The target is the transposase InsH N-terminal domain-containing protein from Eubacteriales.

Target sequence: MLKQDYYNNFFEIGQQKINFSFFQLGLPDDDPVYTLKNVMEELDFSGLLACYSDKGRTGFNPIMLYAVVTYANMRGVRAVDRIVDLYQRELSFIWLTKGQKPQRDVFL

Starting nanobody, numbered sequentially along the chain: QVQLVESGGGLVQPGGSLRLSCAASGSDSIFFWMGWYRQAPGEQRESVASMSSRGRTHYADSVKGRFTISRDNAKNTVALQMNSLKPEDTAVYYCHALEIDRDTMTFYWGQGTQVTVSS

A model of the two together, with the target as the first chain:
């Protein structure tokens, strides 16, 4: 139940999608981050979400956090402080987080 | 450099058993989470079983009671004992793991091992 809410929220399942934000972000239609999100939609998160409750609550969607770390790793970035910098300044990461900016302690 | 290396795949008849193993080489860290995914041709990659460093497990409904995950934190290995195998279990099985090391966070995928269940 809570786990499905995280999935539906991140992938926007069952929500009305009025997409005016394309005009404001400036991401091209072929940006690789869209492909990442589409591929992730097919991934089964049940095992990872089971471990999320072991770590406790952070107030952020764990699927979003997974996406951020995964995409950063694909870009060669593994340091948490550098990952935090990415979603403060790069459009593709800002898009992934919907403008949310978790502090580094969220990942530890 | 960390690599996840799977082993133990092969060809087996329905009702048979296999034991998969995944070893994380190149790291002294205890991995926070390790688990198994599988993917059949033309299908999506699905979670099979996983275990946290604290020992919490998760299994897909389709494998509960037949598959058992176990883990050795000292060796950073995870194993999947697969019993009562069915043709529907035919897939490439992948190890997936999360390393948290001081100030870094890294996900890894293995290259996969083929499991074929066929008469």
């Amino acid at each position: 139940m809570l786990k499905q809410d995280y999935y539906n929220n991140f992938f926007e399942i069952g929500q009305q999608k009025i997409n005016f934000s394309f005009f404001q972000l400036g991401l091209p239609d072929d940006d690789p981050v869209y492909t990442l999100k589409n591929v992730m939609e097919e991934l089964d998160f049940s095992g990872l979400l089971a471990c999320y409750s072991d770590k406790g609550r952070t107030g952020f969607n764990p699927i979003m956090l997974y996406a951020v770390v995964t995409y950063a790793n694909m870009r060669g970035v593994r340091a948490v402080d550098r990952i935090v910098d990415l979603y403060q300044r790069e459009l593709s990461f800002i898009w992934l987080t919907k403008g949310q900016k978790p502090q580094r302690d969220v990942f530890l | 450099q960390v690599q996840l290396v799977e082993s133990g795949g092969g060809l087996v008849q329905p009702g048979g058993s296999l034991r998969l193993s995944c070893a994380a080489s190149g790291s002294d860290s205890i991995f926070f989470w390790m688990g198994w995914y599988r993917q059949a041709p033309g299908e999506q990659r699905e979670s099979v079983a996983s275990m946290s460093s604290r020992g919490r497990t998760h299994y897909a409904d389709s494998v509960k009671g037949r598959f058992t995950i176990s883990r050795d934190n000292a060796k950073n290995t995870v194993a999947l004992q697969m019993n009562s195998l069915k043709p529907e279990d035919t897939a490439v099985y992948y190890c997936h793991a999360l390393e948290i090391d001081r100030d870094t966070m890294t996900f890894y995928w293995g290259q996969g091992t083929q499991v074929t269940v066929s008469s």

All structures and binding changes described here were computed, and none was measured experimentally.

Round 1 made W33→L + H58→Y in the nanobody, and the pair was predicted to be harmful. W33, in CDR1, had rested on G47, L48 and C51 of a target helix, while H58, in CDR2, lay against the neighbouring S46, G47 and A50. The variant could not be placed reliably on the target, so there were no new contacts to compare. Leucine may have covered this patch less well than a broad ring, but the two mutations could not be judged separately. The starting sequence remained the working design.

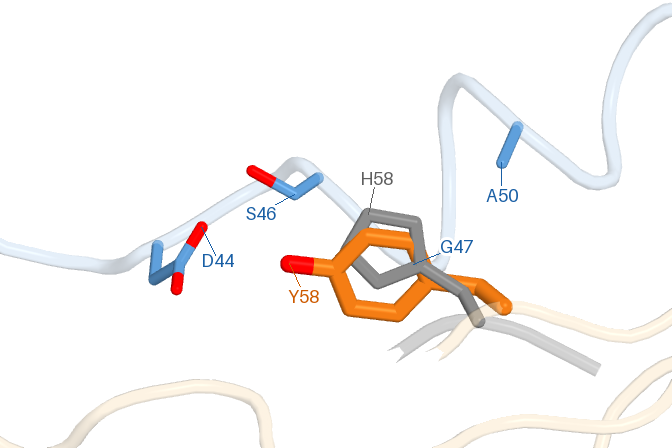
H58→Y near target D44, S46, G47 and A50, with the old side chain in gray, the new one in orange and target residues in blue. Each close-up shows one of several predicted models, with close polar atoms joined by dashes; a bond that most other predictions lack is treated as absent in the text.

With F32→Y + H58→E in round 2, predicted affinity was much lower. F32, in CDR1, had made no consistent contact with the target, and the variant had no dependable binding position. Glutamate at 58 would have traded a ring for a negative charge over the small, uncharged target residues S46, G47 and A50. That was a plausible cost, although the added hydroxyl at 32 could also have contributed. Both mutations were dropped.

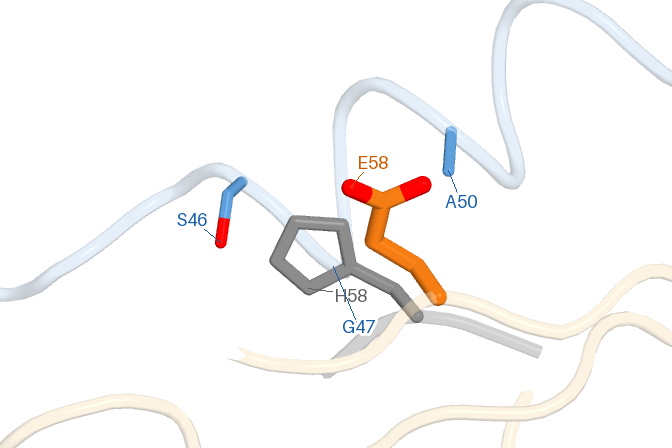
H58→E beside target S46, G47 and A50.

Round 3 tried W33→Y, which was predicted to bind better. Tyrosine kept the contacts with target L48 and C51 and gave up the one with G47. Around it, the nanobody's S50 settled against G47, its S52 formed a hydrogen bond with target D54, and its framework Y37 came to rest on target D44. The smaller ring probably preserved a flat face for the hydrophobic patch while letting its neighbours approach the target more closely. Y33 entered the working design.

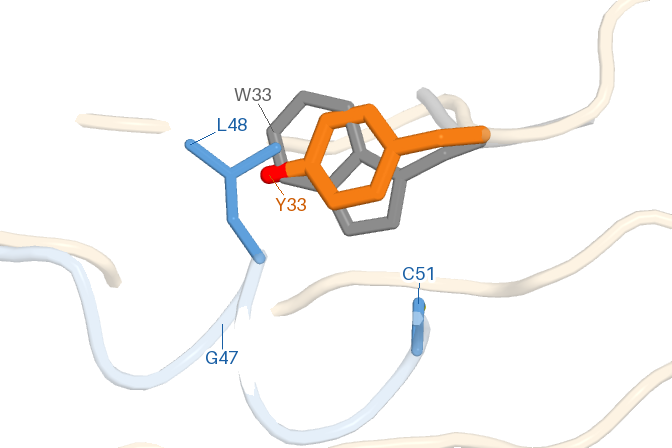
W33→Y with target G47, L48 and C51.

In round 4, S52→N + F107→Y was predicted to be very harmful. S52, in CDR2, had touched target C51 and hydrogen-bonded to D54. The nanobody's F107, in CDR3, had leaned on Y66 and V69 of another target helix, with its backbone bonded to N73. The modelling settled on no clear complex for the variant. Asparagine might have crowded the first site, or the tyrosine hydroxyl might have been awkward in the largely nonpolar second one. Neither mutation was kept.

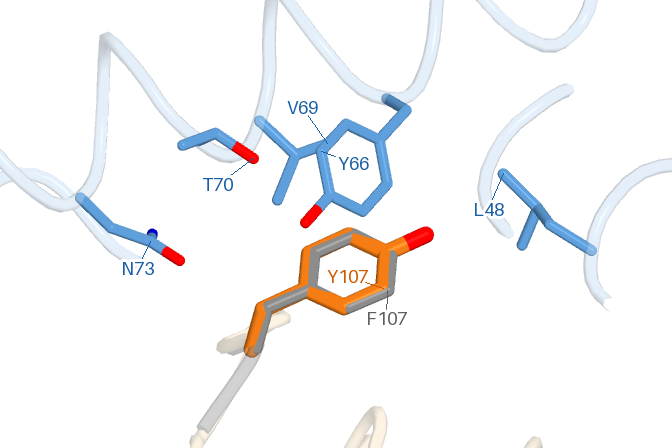
The nanobody's F107→Y among target L48, Y66, V69, T70 and N73.

Round 5 made H58→Y on its own, and predicted affinity was higher. Tyrosine covered the same target residues as histidine, S46, G47 and A50. Such small residues leave a flat stretch of helix, which may suit a larger, less polar ring. The nanobody's F32 also gained contact with target C51, and its E46 no longer sat close to the like-charged target D44. Y58 joined the working design. This result cast suspicion on W33→L in round 1, though Y58 had now been tested alongside a different residue at 33.

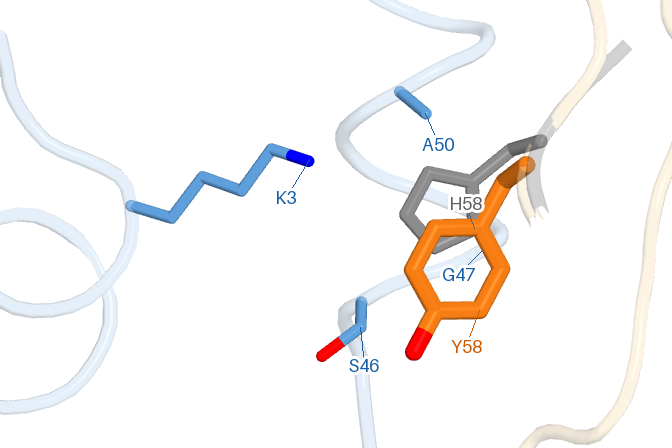
H58→Y alongside target K3, S46, G47 and A50.

The round 6 variant, S50→L + T104→P, was predicted to bind much worse. S50, in CDR2, had sat against target G47 and hydrogen-bonded to its backbone, which a leucine side chain cannot do. T104 had touched target R78 within a stretch of CDR3 that paired backbone to backbone with target R78 and V80, and proline could have distorted that stretch. With no trustworthy structure of the variant complex, either explanation remained possible. The working design was unchanged.

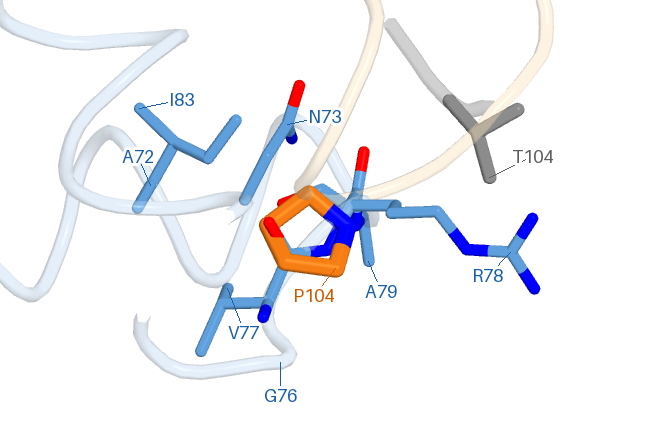
T104→P, with the variant laid onto the earlier design's pose, near target A72, N73, G76, V77, R78, A79 and I83.

F107→L, in round 7, was predicted to be harmless but no improvement. Leucine maintained the contacts with target Y66 and V69, reached T70 as well, and preserved the backbone hydrogen bond to N73. Elsewhere in CDR3, M105 picked up target V80 while H96 lost touch with target L48. The site apparently accepted an aliphatic side chain as readily as phenylalanine. The working design retained F107.

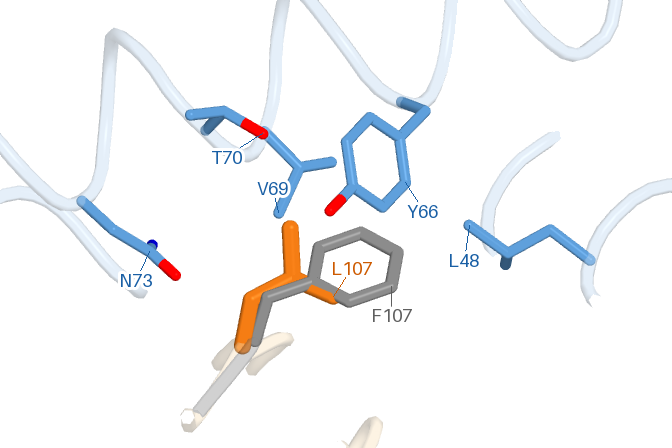
The nanobody's F107→L with target L48, Y66, V69, T70 and N73.

Round 8 tested S50→N and gave lower predicted affinity. Asparagine still touched target G47 and bonded to its backbone, so the difference lay in the surroundings. The nanobody's Y33 lost target L48, Y37 lost its packing against D44, and S52 lost C51. Framework R45 gained contact with target L43 and a backbone hydrogen bond with D44, evidently without making up the loss. A side chain larger than serine may have wedged this part of the interface apart. S50 stayed.

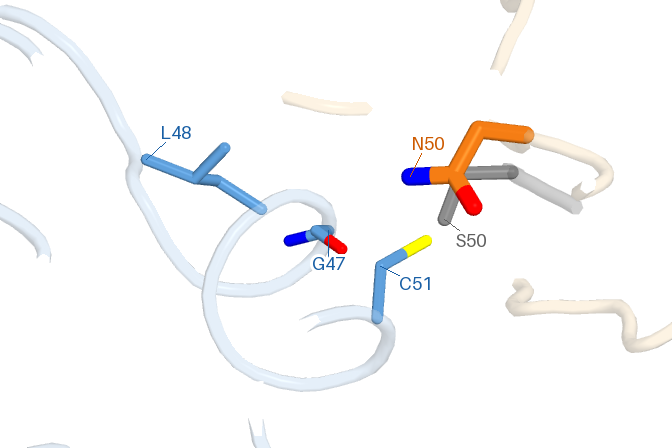
The nanobody's S50→N next to target G47, L48 and C51.

Round 9 combined L98→I + F107→L, both in CDR3, and was predicted to be helpful. L98 had had no lasting contact with the target, whereas I98 rested against Y66. L107 held target Y66, V69 and N73 as phenylalanine had. The nanobody's S50 no longer packed against G47, nor H96 against L48. Since F107→L alone had been neutral, the gain probably came from isoleucine, whose branching may have brought it nearer the target's tyrosine ring, either by itself or in concert with L107. Both mutations were carried forward.

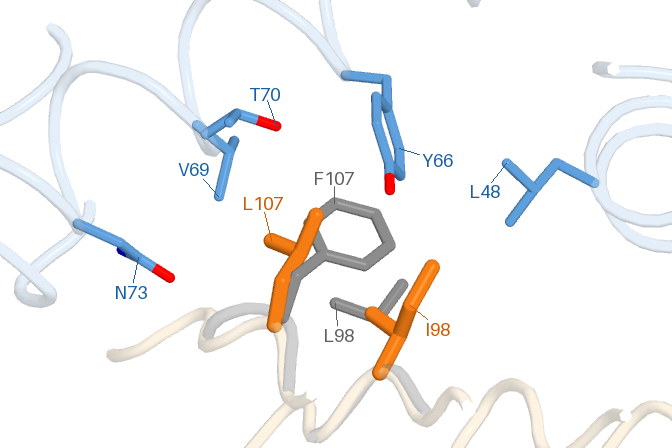
The nanobody's L98→I and F107→L with target L48, Y66, V69, T70 and N73.

In round 10, F32→H left predicted affinity about where it was. By this stage F32 lay against target C51 and K55, and histidine made no persistent contact in its place. Those contacts therefore seemed to contribute little, as might be expected at the rim of an interface. The working design kept F32.

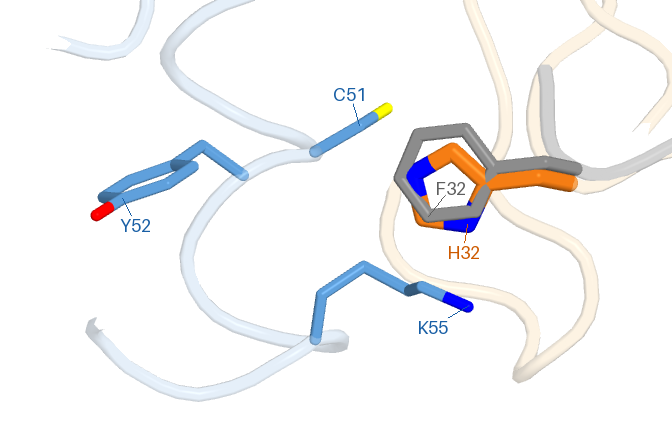
F32→H near target C51, Y52 and K55.

Round 11 introduced D103→Q in CDR3, and the variant was predicted to bind about as well. Aspartate had formed a salt bridge with target R104, which the neutral glutamine lost. The hydrogen bond between the backbones of residue 103 and target V80 survived. The salt bridge may have been worth little because water competes well for exposed charges. The mutation was not adopted.

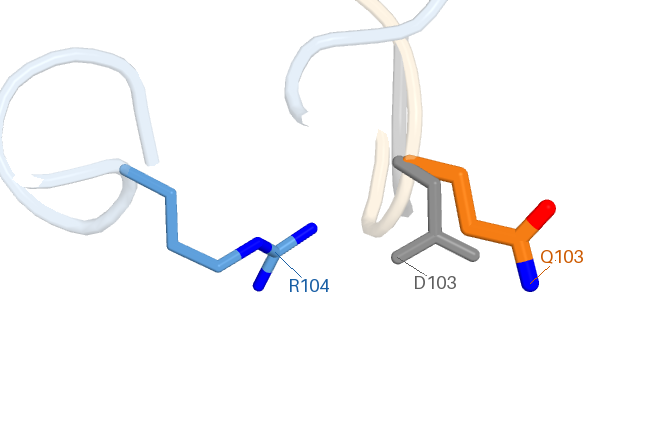
D103→Q beside target R104.

Y33→M, in round 12, was predicted to bind worse. Methionine touched target C51 but no longer L48. The nanobody's S50 regained packing against G47 yet lost its hydrogen bond there, and Y37 and R56 lost their packing against target D44 and D54, respectively. A slim, flexible chain seemed unable to span the patch and steady its neighbours as the tyrosine ring did, so Y33 was retained.

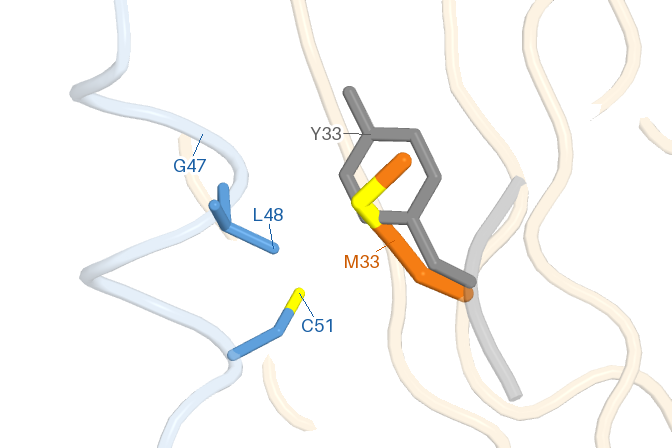
Y33→M with target G47, L48 and C51.

Round 13 made Y33→R, and predicted affinity fell sharply. Tyrosine had covered target L48 and C51, but with arginine no convincing bound arrangement emerged. Removing the ring and putting a charge against a hydrophobic surface was the likely cause. The working design again kept Y33.

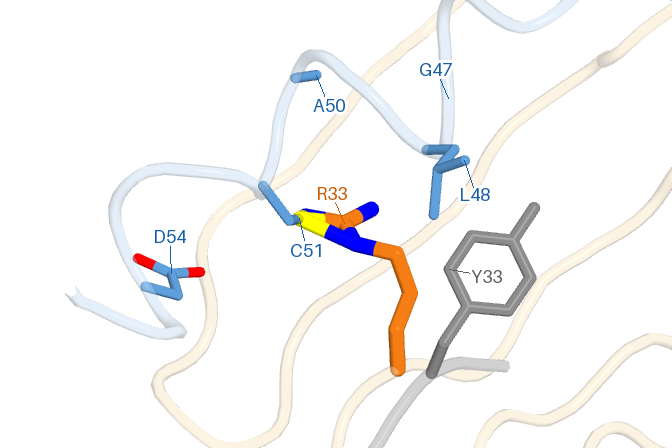
Y33→R among target G47, L48, A50, C51 and D54.

For D103→T in round 14, the prediction was essentially unchanged binding. Like glutamine, threonine gave up the salt bridge to target R104 and maintained the backbone hydrogen bond with V80. Two differently shaped neutral replacements now suggested that this position served mainly through its main chain. D103 remained in place.

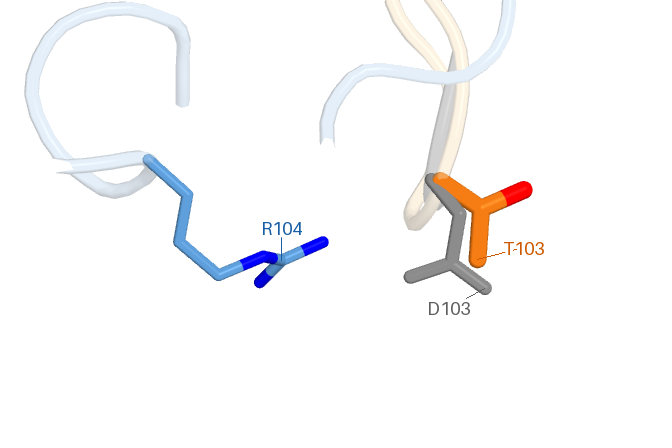
D103→T beside target R104.

Round 15 swapped R56→K in CDR2 and was predicted to be harmless. Arginine had hydrogen-bonded to target S53 and the backbone of A50, and had lain against D54 while forming a salt bridge with it. Lysine kept the S53 bond and the packing against D54 but lost the A50 bond and the salt bridge. These seemed dispensable, though with nothing gained the working design stayed as it was.

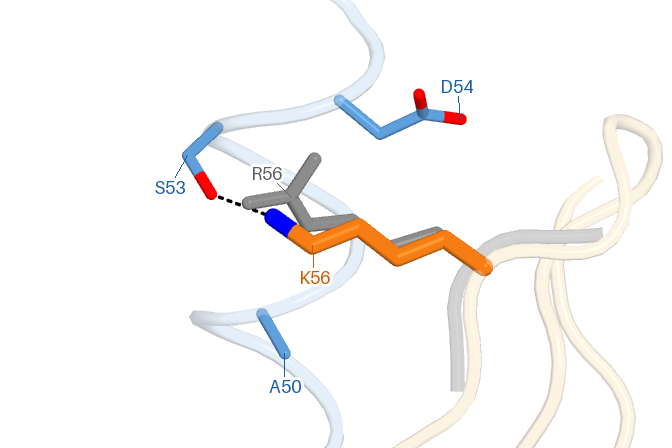
R56→K with target A50, S53 and D54.

The charge reversal R102→D, in round 16, made no appreciable difference to predicted affinity. This CDR3 arginine had only grazed target L108, and aspartate was similarly marginal against L108 and R104. The position was probably too far from the target for its charge to matter much. The mutation was set aside.

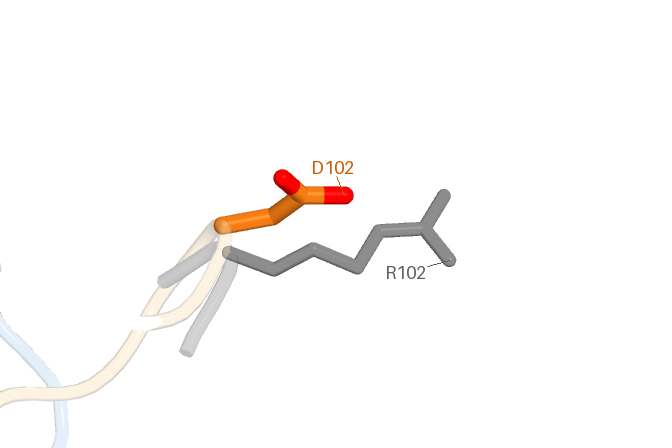
R102→D, with no target residue close enough to be drawn.

In round 17, R54→N in CDR2 was predicted to be neutral. The nanobody's arginine had hydrogen-bonded to the backbone of target D54, while asparagine formed no regular contact. A bond made by a long, mobile side chain may have been easily replaced by one to water. The working design held on to R54.

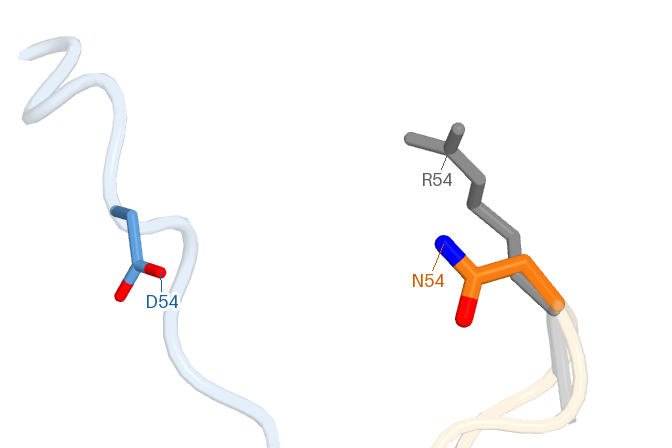
The nanobody's R54→N near target D54.

Round 18 tried R56→S, and this variant too was predicted to bind about as well as the working design. Serine made a hydrogen bond to target D54 in place of arginine's whole network with A50, S53 and D54. Together with the lysine result, this suggested that neither length nor positive charge was required here, however extensive the arginine's contacts looked. R56 was left in place.

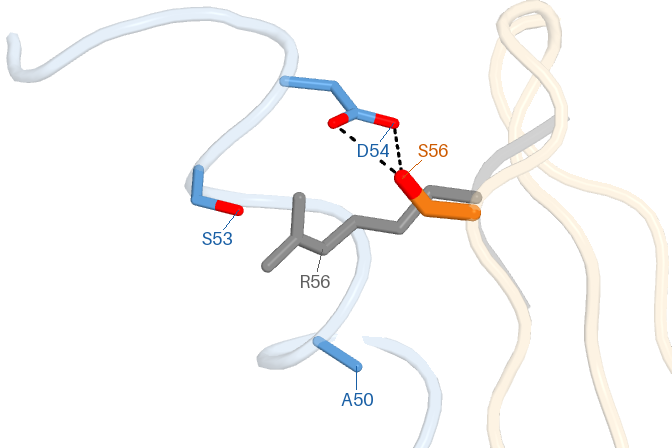
R56→S with target A50, S53 and D54.

L107→H, in round 19, was predicted to be strongly harmful. Leucine had nestled against target Y66 and V69 with its backbone bonded to N73, and the histidine variant could not be positioned with any certainty. Phenylalanine had been acceptable here, so polarity was a likelier problem than the ring itself. That reading also fitted the tyrosine in round 4, although it had come with another mutation. L107 stayed.

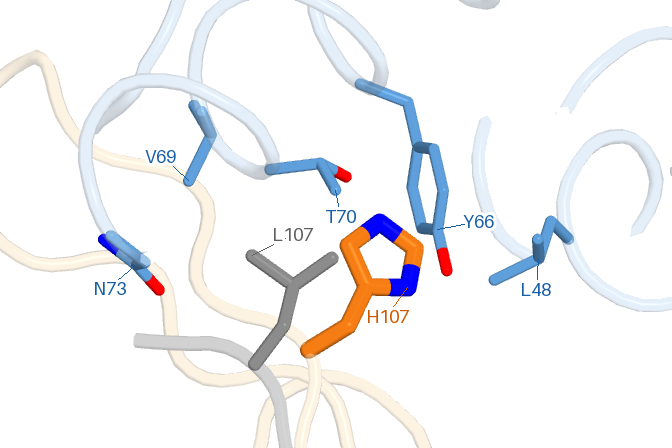
L107→H, with the variant laid onto the earlier design's pose, among target L48, Y66, V69, T70 and N73.

The best design overall was the working design from round 9, carrying W33→Y + H58→Y + L98→I + F107→L. It was predicted to bind far better than the starting nanobody, and its interface was modelled with confidence.

Final sequence: QVQLVESGGGLVQPGGSLRLSCAASGSDSIFFYMGWYRQAPGEQRESVASMSSRGRTYYADSVKGRFTISRDNAKNTVALQMNSLKPEDTAVYYCHAIEIDRDTMTLYWGQGTQVTVSS

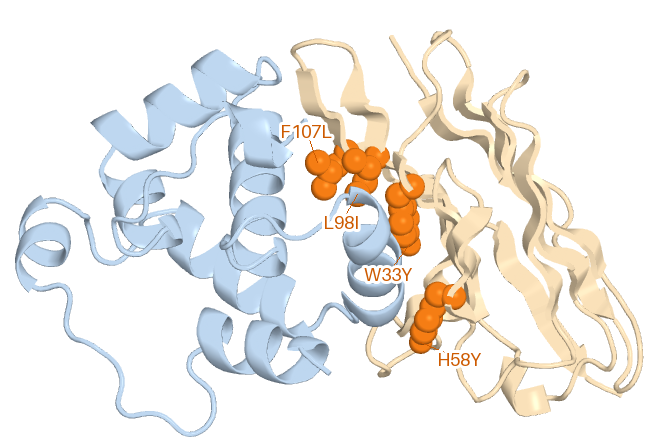
The final complex, with the target in pale blue, the nanobody in pale orange and the side chains that differ from the start as orange spheres.

Against this target, the predictions favored close, uncharged packing on two helices. On the first, they favored tyrosine at nanobody position 33 over target L48 and C51, tyrosine at 58 over S46, G47 and A50, and a small serine at 50 bonded to the G47 backbone. On the second, they favored a nonpolar leucine or phenylalanine at 107 against target Y66 and V69, with isoleucine at 98, tested only alongside L107, also reaching Y66.

Other modelled contacts were present in both the starting and final designs but were not tested in isolation. The CDR3 backbone bonded to target N73, R78 and V80, M105 lay against target V69 and F107, and H96 bonded to Y66. Framework residues Y37, Q44, S47 and W109 met the target's E42 to D44 segment.

The predictions were largely indifferent to the replacements tried singly at nanobody positions 32, 54, 56, 102 and 103, even when salt bridges were lost. They disfavored a flexible or charged chain in place of the ring at 33, extra bulk at 50 and a polar ring at 107. Leucine at 33, tyrosine at 32, asparagine at 52, glutamate at 58 and proline at 104 appeared only in pairs predicted to bind worse, so they remained suspect without being individually to blame.